# Side-chain choices for a minibinder against ribosomal protein uS5

The target, small ribosomal subunit protein uS5 from Chlamydia abortus: MTLSKNSHKEDQLEEKVLVVNRCSKVVKGGRKFSFSALILVGDGKGRLGYGFAKANELTDAIRKGGEAARKNLITIESLEGDSIPHEVLVDQDGAQLLLKPAKPGTGIVAGSRIRLILEMAGVKNIVAKSLGSNNPMNQVKAAFKALLSLSSRKDVLTRRKVTHD

The starting 83-residue minibinder: DLAELFREAAEIFEELAEKTGSSFFRNIATAFMRFAERAEAAANGEDDDDDDDFNYDEDEVKDMEEMARKLLKDGKEYLKKLQ

This is the structural model for those sequences.
């Protein structure tokens, strides 16, 4: 019984399903069914991770995905207030993502998949545009790449001094 | 109706998530809500482009029903134990 084996009480990291799919495979004697899950974890304070898993049972795919996500945590240190310090554009295997800082009160202006990622990271005011591929895994990778590429205001000023001279 | 069954399962796991504080149960509920949305879209002839979609044939409907009914039963049983 999958539920009894996975009777967790409370977790400090929040987990959310980003994508869940039913998969079928033609084998001898009919079809075999499995599930895939792409799980997002985060604390809303700059810690964020994602994980992907397949399993024969829905609950196992979600559990394994969550476990993988927890092993894949990053920390985003460059958030300024409730937004990001600067505009960034990334490309990840055809998925392009543009992130732009936004004023307090703007909220998260993004498609639903990217919005979930930004919410879990703790970003409150941002504009995001997804360009190119709509592949879910590549969009997630693009979002993580974008968030990891952010520089603090201090780091930006240091780099500009070097470049000027 | 497959969509109604999925929503029923989602409701049970949402209640489990509220009583336990578990993100795992809430994720199961979310999964069932997404399966319900896909089942409604398929019945209406709409295509869902979020992920690799598949048409529900008779074998797939039976397997999804069996999975959903099993988890619904297990979820209701667990709720009674939390009482």
């Amino acid at each position: 019984m999958t539920l009894s084996k996975n009777s967790h009480k409370e977790d400090q990291l929040e987990e959310k399903v980003l994508v869940v799919n039913r998969c079928s495979k033609v084998v001898k004697g009919g079809r075999k069914f499995s599930f895939s899950a792409l799980i997002l974890v985060g604390d809303g304070k700059g810690r964020l991770g994602y994980g992907f898993a397949k399993a024969n049972e829905l609950t196992d795919a979600i559990r394994k995905g969550g476990e993988a996500a927890r092993k894949n945590l990053i920390t985003i240190e460059s958030l300024e207030g409730d937004s990001i310090p600067h505009e960034v554009l990334v490309d990840q295997d055809g998925a392009q993502l543009l992130l732009k800082p936004a004023k307090p009160g703007t909220g998260i202006v993004a498609g639903s998949r990217i919005r979930l990622i930004l919410e879990m990271a703790g970003v409150k005011n941002i504009v995001a545009k997804s360009l190119g591929s709509n592949n879910p895994m590549n969009q997630v990778k693009a979002a993580f790449k974008a968030l990891l590429s952010l520089s603090s205001r201090k780091d930006v000023l240091t780099r500009r001094k070097v470049t000027h001279d | 109706d497959l969509a109604e069954l999925f929503r029923e399962a989602a409701e049970i796991f949402e209640e489990l998530a509220e009583k336990t504080g578990s993100s795992f149960f809430r994720n199961i509920a979310t999964a069932f809500m997404r399966f319900a949305e896909r089942a409604e879209a398929a019945a209406n002839g709409e295509d869902d482009d979020d992920d690799d979609d598949f048409n529900y044939d008779e074998d797939e409907v039976k397997d999804m029903e069996e999975m959903a009914r099993k988890l619904l039963k297990d979820g209701k049983e667990y709720l009674k134990k939390l009482q």

The target site comprises a strand running through Glu15 to Arg22, a neighboring strand carrying Arg31, Phe33 and Phe35, and a helix presenting Leu58, Thr59, Ile62 and Arg63. The binder meets it mainly with helices 2 and 3. All structures and outcomes here are computed predictions, untested by experiment.

Each mutant carries binder substitutions and is compared with its parent, the best design so far, which I call the working design.

## Helix 2 and the loop beyond it

The first mutant combines I28V, A31I and D57A. Binder Ile28 touches target Thr59, binder Ala31 meets target Val20 and Leu58, and binder Asp57 pairs with target Arg31. Predicted binding is reduced. The new isoleucine also reaches target Val17 and Ile62, but the valine makes little contact and the salt bridge disappears, perhaps outweighing that gain.

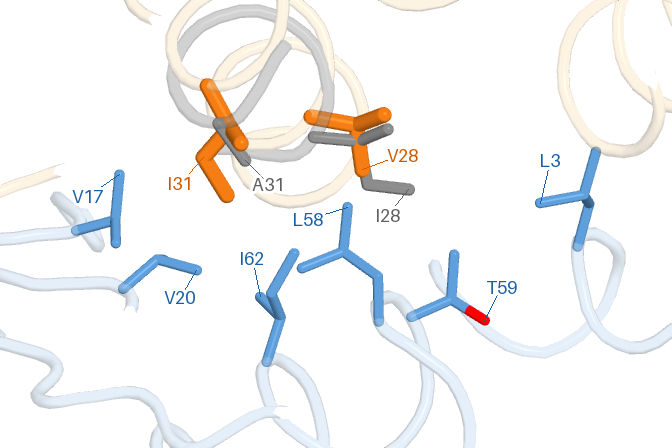
A31I and I28V near target Val20, Leu58 and Thr59, with old side chains gray, new ones orange and target residues blue. Only one of the repeated predictions is pictured each time, with dashes for its possible hydrogen bonds; the text goes by what most predictions agree on, which may be fewer bonds.

Next come N27W and E60T. The asparagine lies against target Lys16 and hydrogen-bonds to the Val17 backbone, while the glutamate engages target Arg31 and Phe33. Predicted affinity decreases sharply. The binder cannot be placed reliably, so the loss of polar anchors is only a possible explanation.

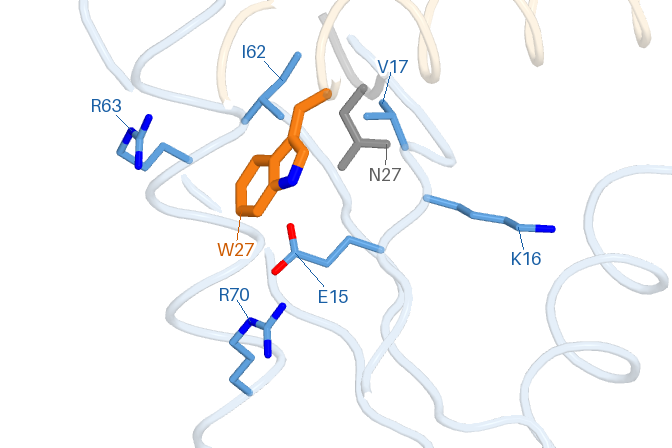
N27W beside target Glu15, Lys16 and Val17.

R38K, F54V and L71A replace an arginine hydrogen-bonded to target Val20 and Asn21, a loop phenylalanine without a steady partner, and a leucine touching target Thr59. This is expected to be a much weaker binder. Lysine keeps the hydrogen bonds while alanine loses target Thr59, so removing hydrophobic bulk may be the problem.

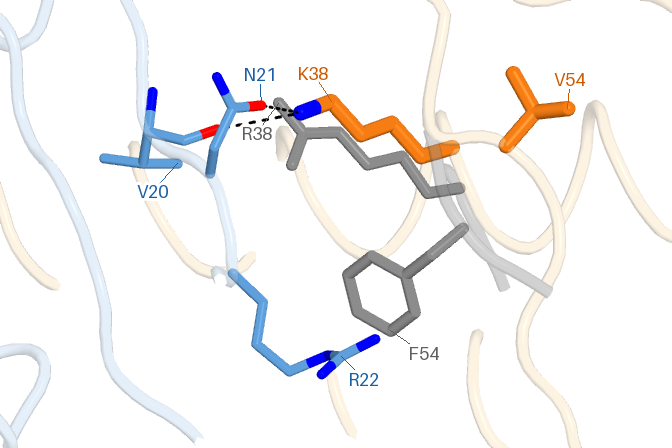
R38K and F54V with target Val20, Asn21 and Arg22.

R34A, D51M and E60D alter an arginine bonded to the backbone of target Val17 and Leu18, an unengaged loop aspartate, and the glutamate at target Arg31 and Phe33. The combination is computed to be unfavorable. Binder Asp60 pairs with both target Arg22 and Arg31, but neither alanine nor methionine engages the target. The lost backbone bonds are a plausible cost.

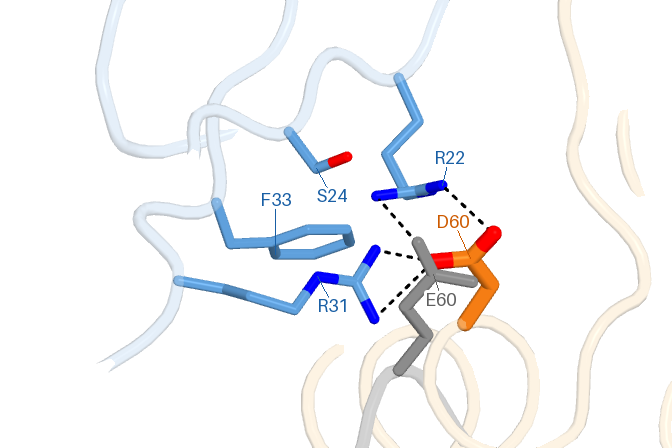
E60D among target Arg22, Arg31 and Phe33.

## Helix 3 and the aromatic patch

D59E and D63M change two aspartates, the first without a lasting contact and the second against target Phe33. Predicted binding is improved, and this becomes the working design. Binder Glu59 reaches target Arg31 and Phe33, and binder Met63 covers target Phe33 and Phe35. A flexible nonpolar chain probably suits those rings better than a carboxylate, though either substitution could contribute.

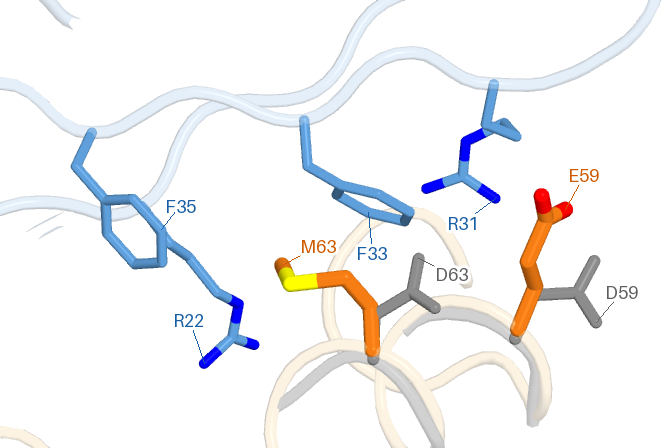
D63M and D59E with target Arg31, Phe33 and Phe35.

## Between the target's strand and helix

F32I and R34Q replace a phenylalanine touching target Leu58 and the arginine along target Val17, Leu18 and Val20. Predicted affinity decreases. Glutamine bonds to the backbone of target Leu18 and Val20, but isoleucine only grazes target Leu58, suggesting that the ring's reach matters.

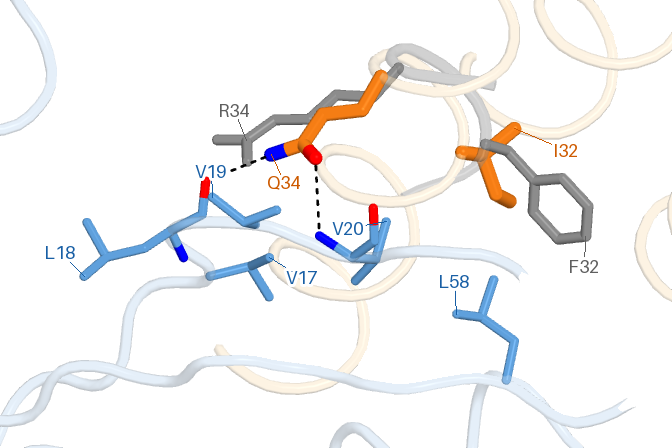
R34Q and F32I near target Leu18, Val20 and Leu58.

I28L, F32M and R38H affect contacts with target Thr59, Leu58 and the Val20–Asn21 pair, respectively. The set is computed to be strongly unfavorable. Leucine touches target Leu58 and Thr59, but methionine makes scant contact, and histidine loses the hydrogen bonds, probably because it is too short.

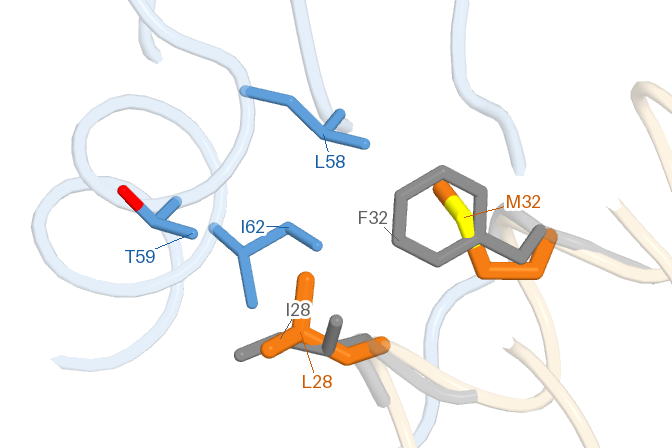
I28L and F32M facing target Leu58, Thr59 and Ile62.

F24S, N27Y and N55K replace the ring resting on target Thr59, Ile62 and Arg63, the asparagine bonded to target Val17, and a loop residue skimming target Arg22. Predicted binding is greatly reduced. No dependable binding geometry emerges; losing both aromatic packing and a backbone anchor could explain that.

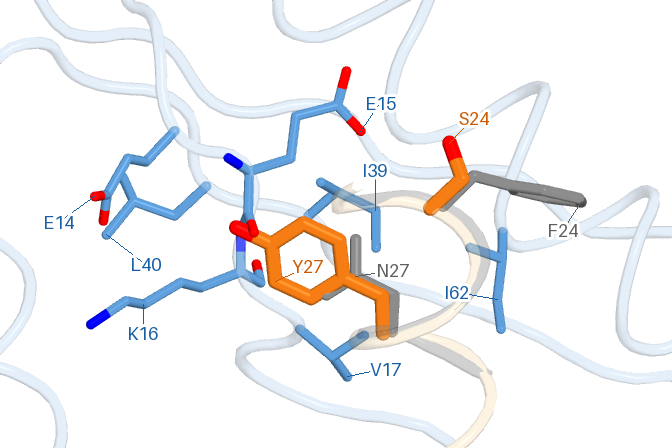
N27Y and F24S laid onto the working design's pose, near target Lys16, Val17 and Ile62.

R38K returns with F54W and M63E, changing the arginine at target Val20 and Asn21, the unengaged loop phenylalanine, and the methionine over target Phe33 and Phe35. A weaker binder is expected. This time lysine loses the hydrogen bonds, tryptophan only brushes target Arg22, and glutamate gives up target Phe35. Both losses plausibly count.

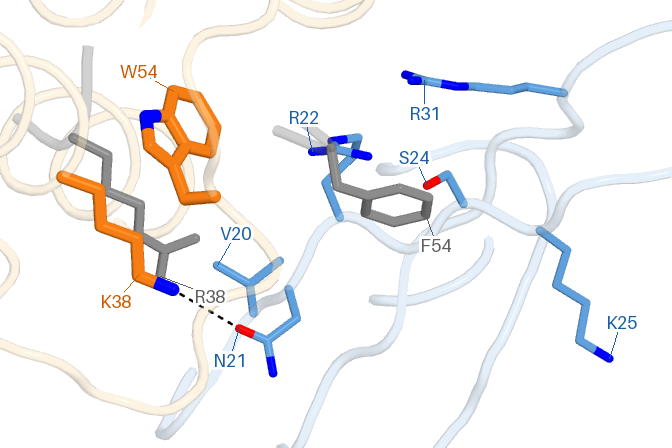
R38K and F54W with target Val20, Asn21 and Arg22.

F24Y and R34M alter the ring on target Thr59, Ile62 and Arg63 and the arginine bonded to target Val17 and Leu18. Predicted binding is essentially unchanged, so the working design stays. Tyrosine preserves the packing and bonds to the backbone of target Thr59, while methionine touches target Val17 and Val20 without hydrogen bonds. Gain and loss may cancel.

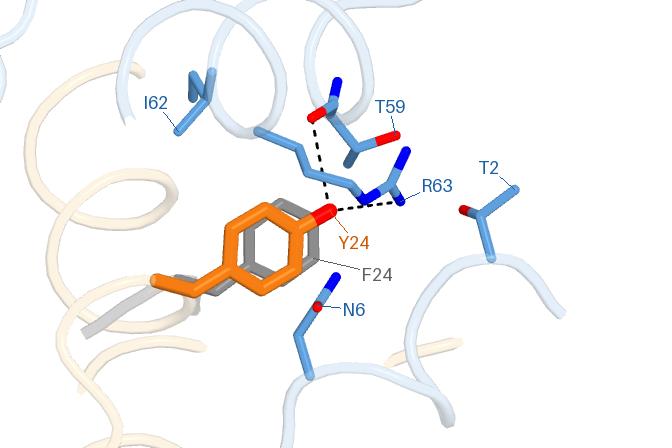
F24Y against target Thr59, Ile62 and Arg63.

## Around target Arg22 and Arg31

E59N, E60D and M67A shorten three binder residues: Glu59 at target Arg31 and Phe33, Glu60, now paired with target Arg22 and Arg31, and Met67 on target Phe35 and Leu58. Predicted affinity decreases steeply. Aspartate keeps the salt bridges, but asparagine and alanine hardly reach the target, which points to lost packing.

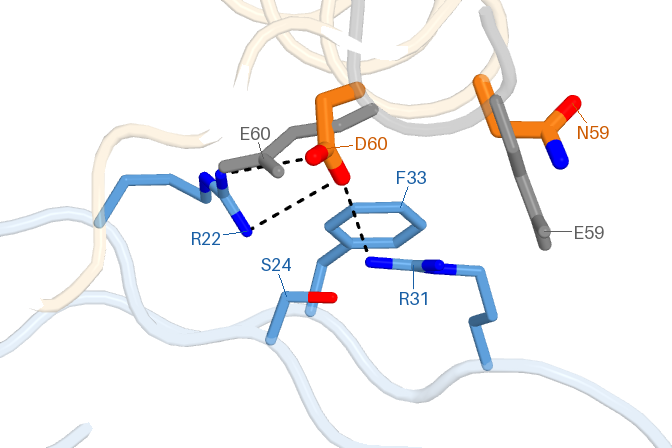
E60D and E59N near target Arg22, Arg31 and Phe33.

F24I, D57N and E60A replace the ring on the target helix and two acids that pair with target Arg31, the latter also with Arg22. Together they are computed to be highly unfavorable. The binder's position is uncertain, though neutral replacements cannot supply those salt bridges.

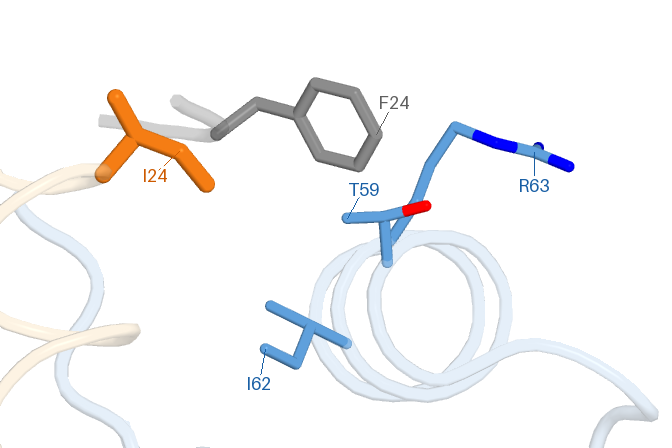
F24I with target Thr59, Ile62 and Arg63.

## Helix 2 along the target strand

I28M, R34K and N55Y change the residues that touch target Thr59, bond to target Val17 and Leu18, and skim target Arg22, respectively. This mutant is expected to be a far weaker binder. Its modelled placement is too uncertain for contacts to explain why.

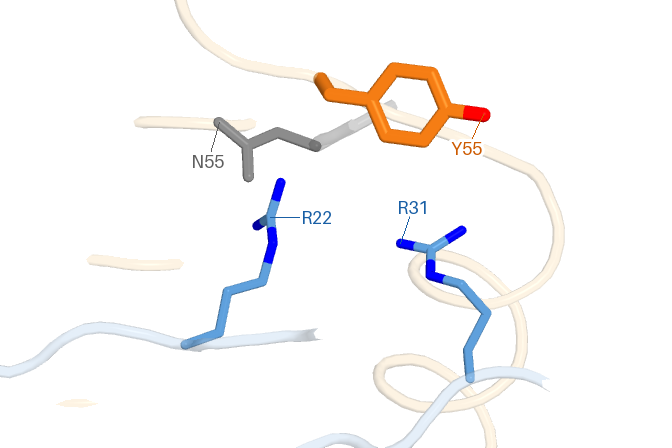
N55Y overlaid on the working design's pose, near target Arg22 and Arg31.

A31P, F35V and Y56H come next. Binder Ala31 and Phe35 both meet target Val20 and Leu58, the ring also touches the target's own Phe35, and binder Tyr56 grazes target Arg22. Predicted binding is severely reduced. No trustworthy arrangement results; proline may distort the helix, and valine may underfill the patch.

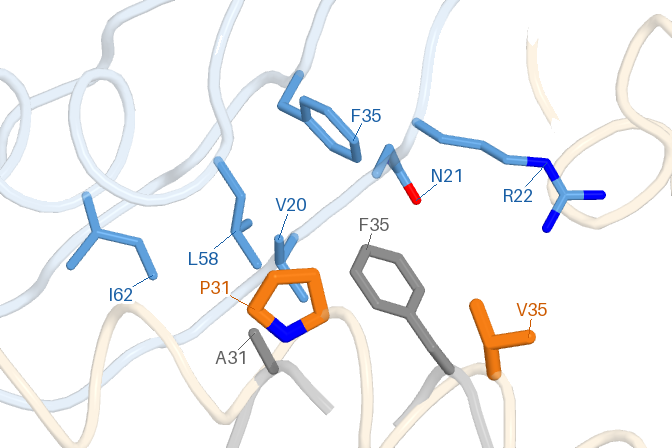
F35V and A31P superimposed on the working design's pose, with target Val20, Phe35 and Leu58.

F35I and N55S replace that same ring and the loop asparagine near target Arg22. Predicted affinity decreases greatly, again without a reliable placement. With no proline involved and little loop contact to lose, the missing ring is the likelier cause.

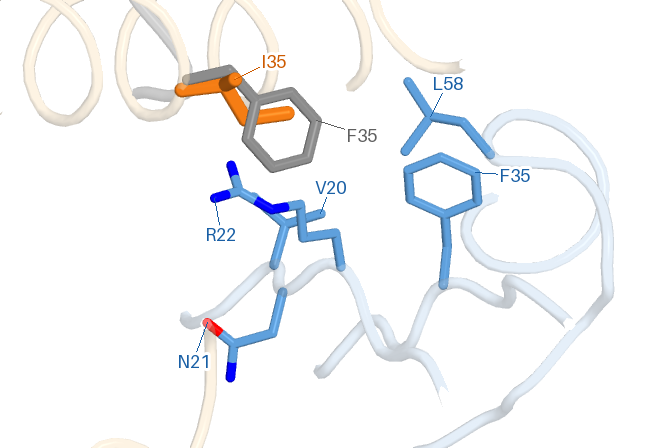
F35I laid onto the working design's pose, beside target Val20, Phe35 and Leu58.

R34M, R38M and M63D exchange both arginines bonded to the target strand and the methionine over target Phe33 and Phe35. The result is computed to be very unfavorable. Neither new methionine keeps the hydrogen bonds, and aspartate trades target Phe35 for a salt bridge with target Arg22, apparently too little compensation.

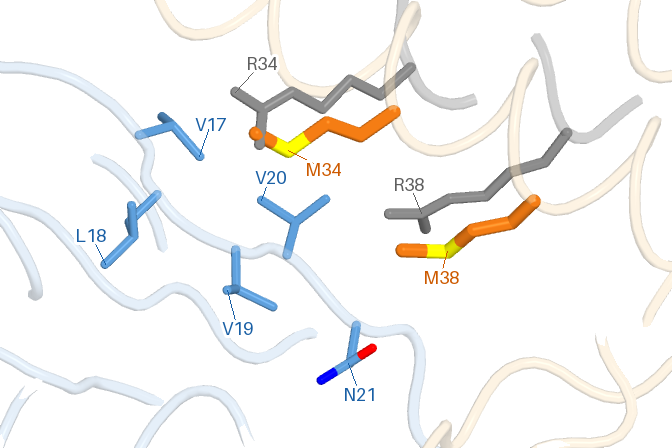
R34M and R38M along target Val17 to Asn21.

S23D, R34Q and D50G change a serine touching target Glu15, the arginine bonded to target Val17 and Leu18, and an unengaged loop aspartate. Predicted affinity increases, and all three are kept. Binder Asp23 gains a modelled hydrogen bond to the backbone of target Glu15, binder Gln34 bonds to the backbone of target Leu18 and Val20, and glycine makes no steady contact. An amide both donates and accepts hydrogen bonds, which may suit this strand. Still, R34Q alongside F32I reduces predicted binding, so it cannot take sole credit.

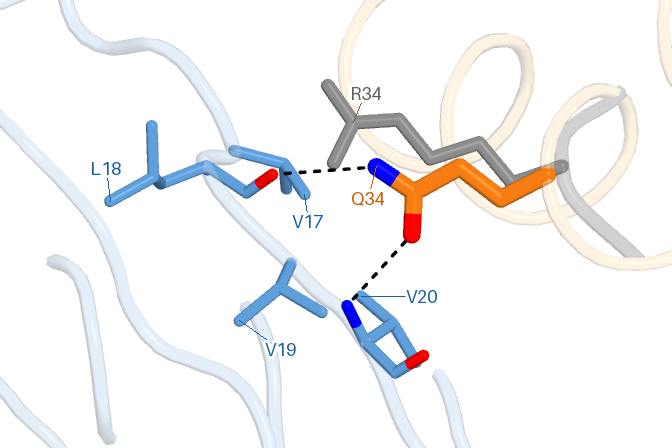
R34Q along target Val17 to Val20.

## What this target wants

The best design carries S23D, R34Q, D50G, D59E and D63M. Its interface is confidently modelled, and it is expected to be a much stronger binder than the starting design.

Its sequence: DLAELFREAAEIFEELAEKTGSDFFRNIATAFMQFAERAEAAANGEDDDGDDDFNYDEEEVKMMEEMARKLLKDGKEYLKKLQ

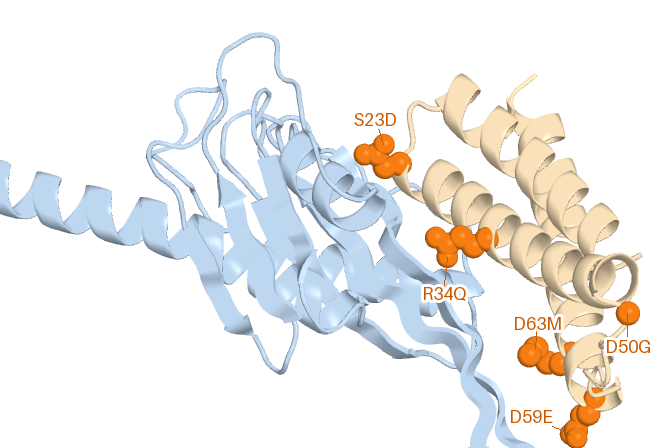
The final complex, target pale blue and binder pale orange, with substituted side chains as orange spheres.

Every mutant combines substitutions, so preferences at single positions are inferences. The predictions favor hydrogen bonding to the target's strand backbone from binder Asp23, Asn27, Gln34 and the long Arg38. They also favor aromatic rings at binder positions 24, 32 and 35, covering the target helix and nearby Val20. On binder helix 3, long nonpolar chains at 63, 67 and 71 suit target Phe33, Phe35, Leu58 and Thr59, while binder acids at 57 and 60 complement the target's Arg31 and Arg22.

The predictions argue against bulky rings at binder position 27, proline within helix 2, acids at 63, and shrinking the hydrophobic side chains that meet the target.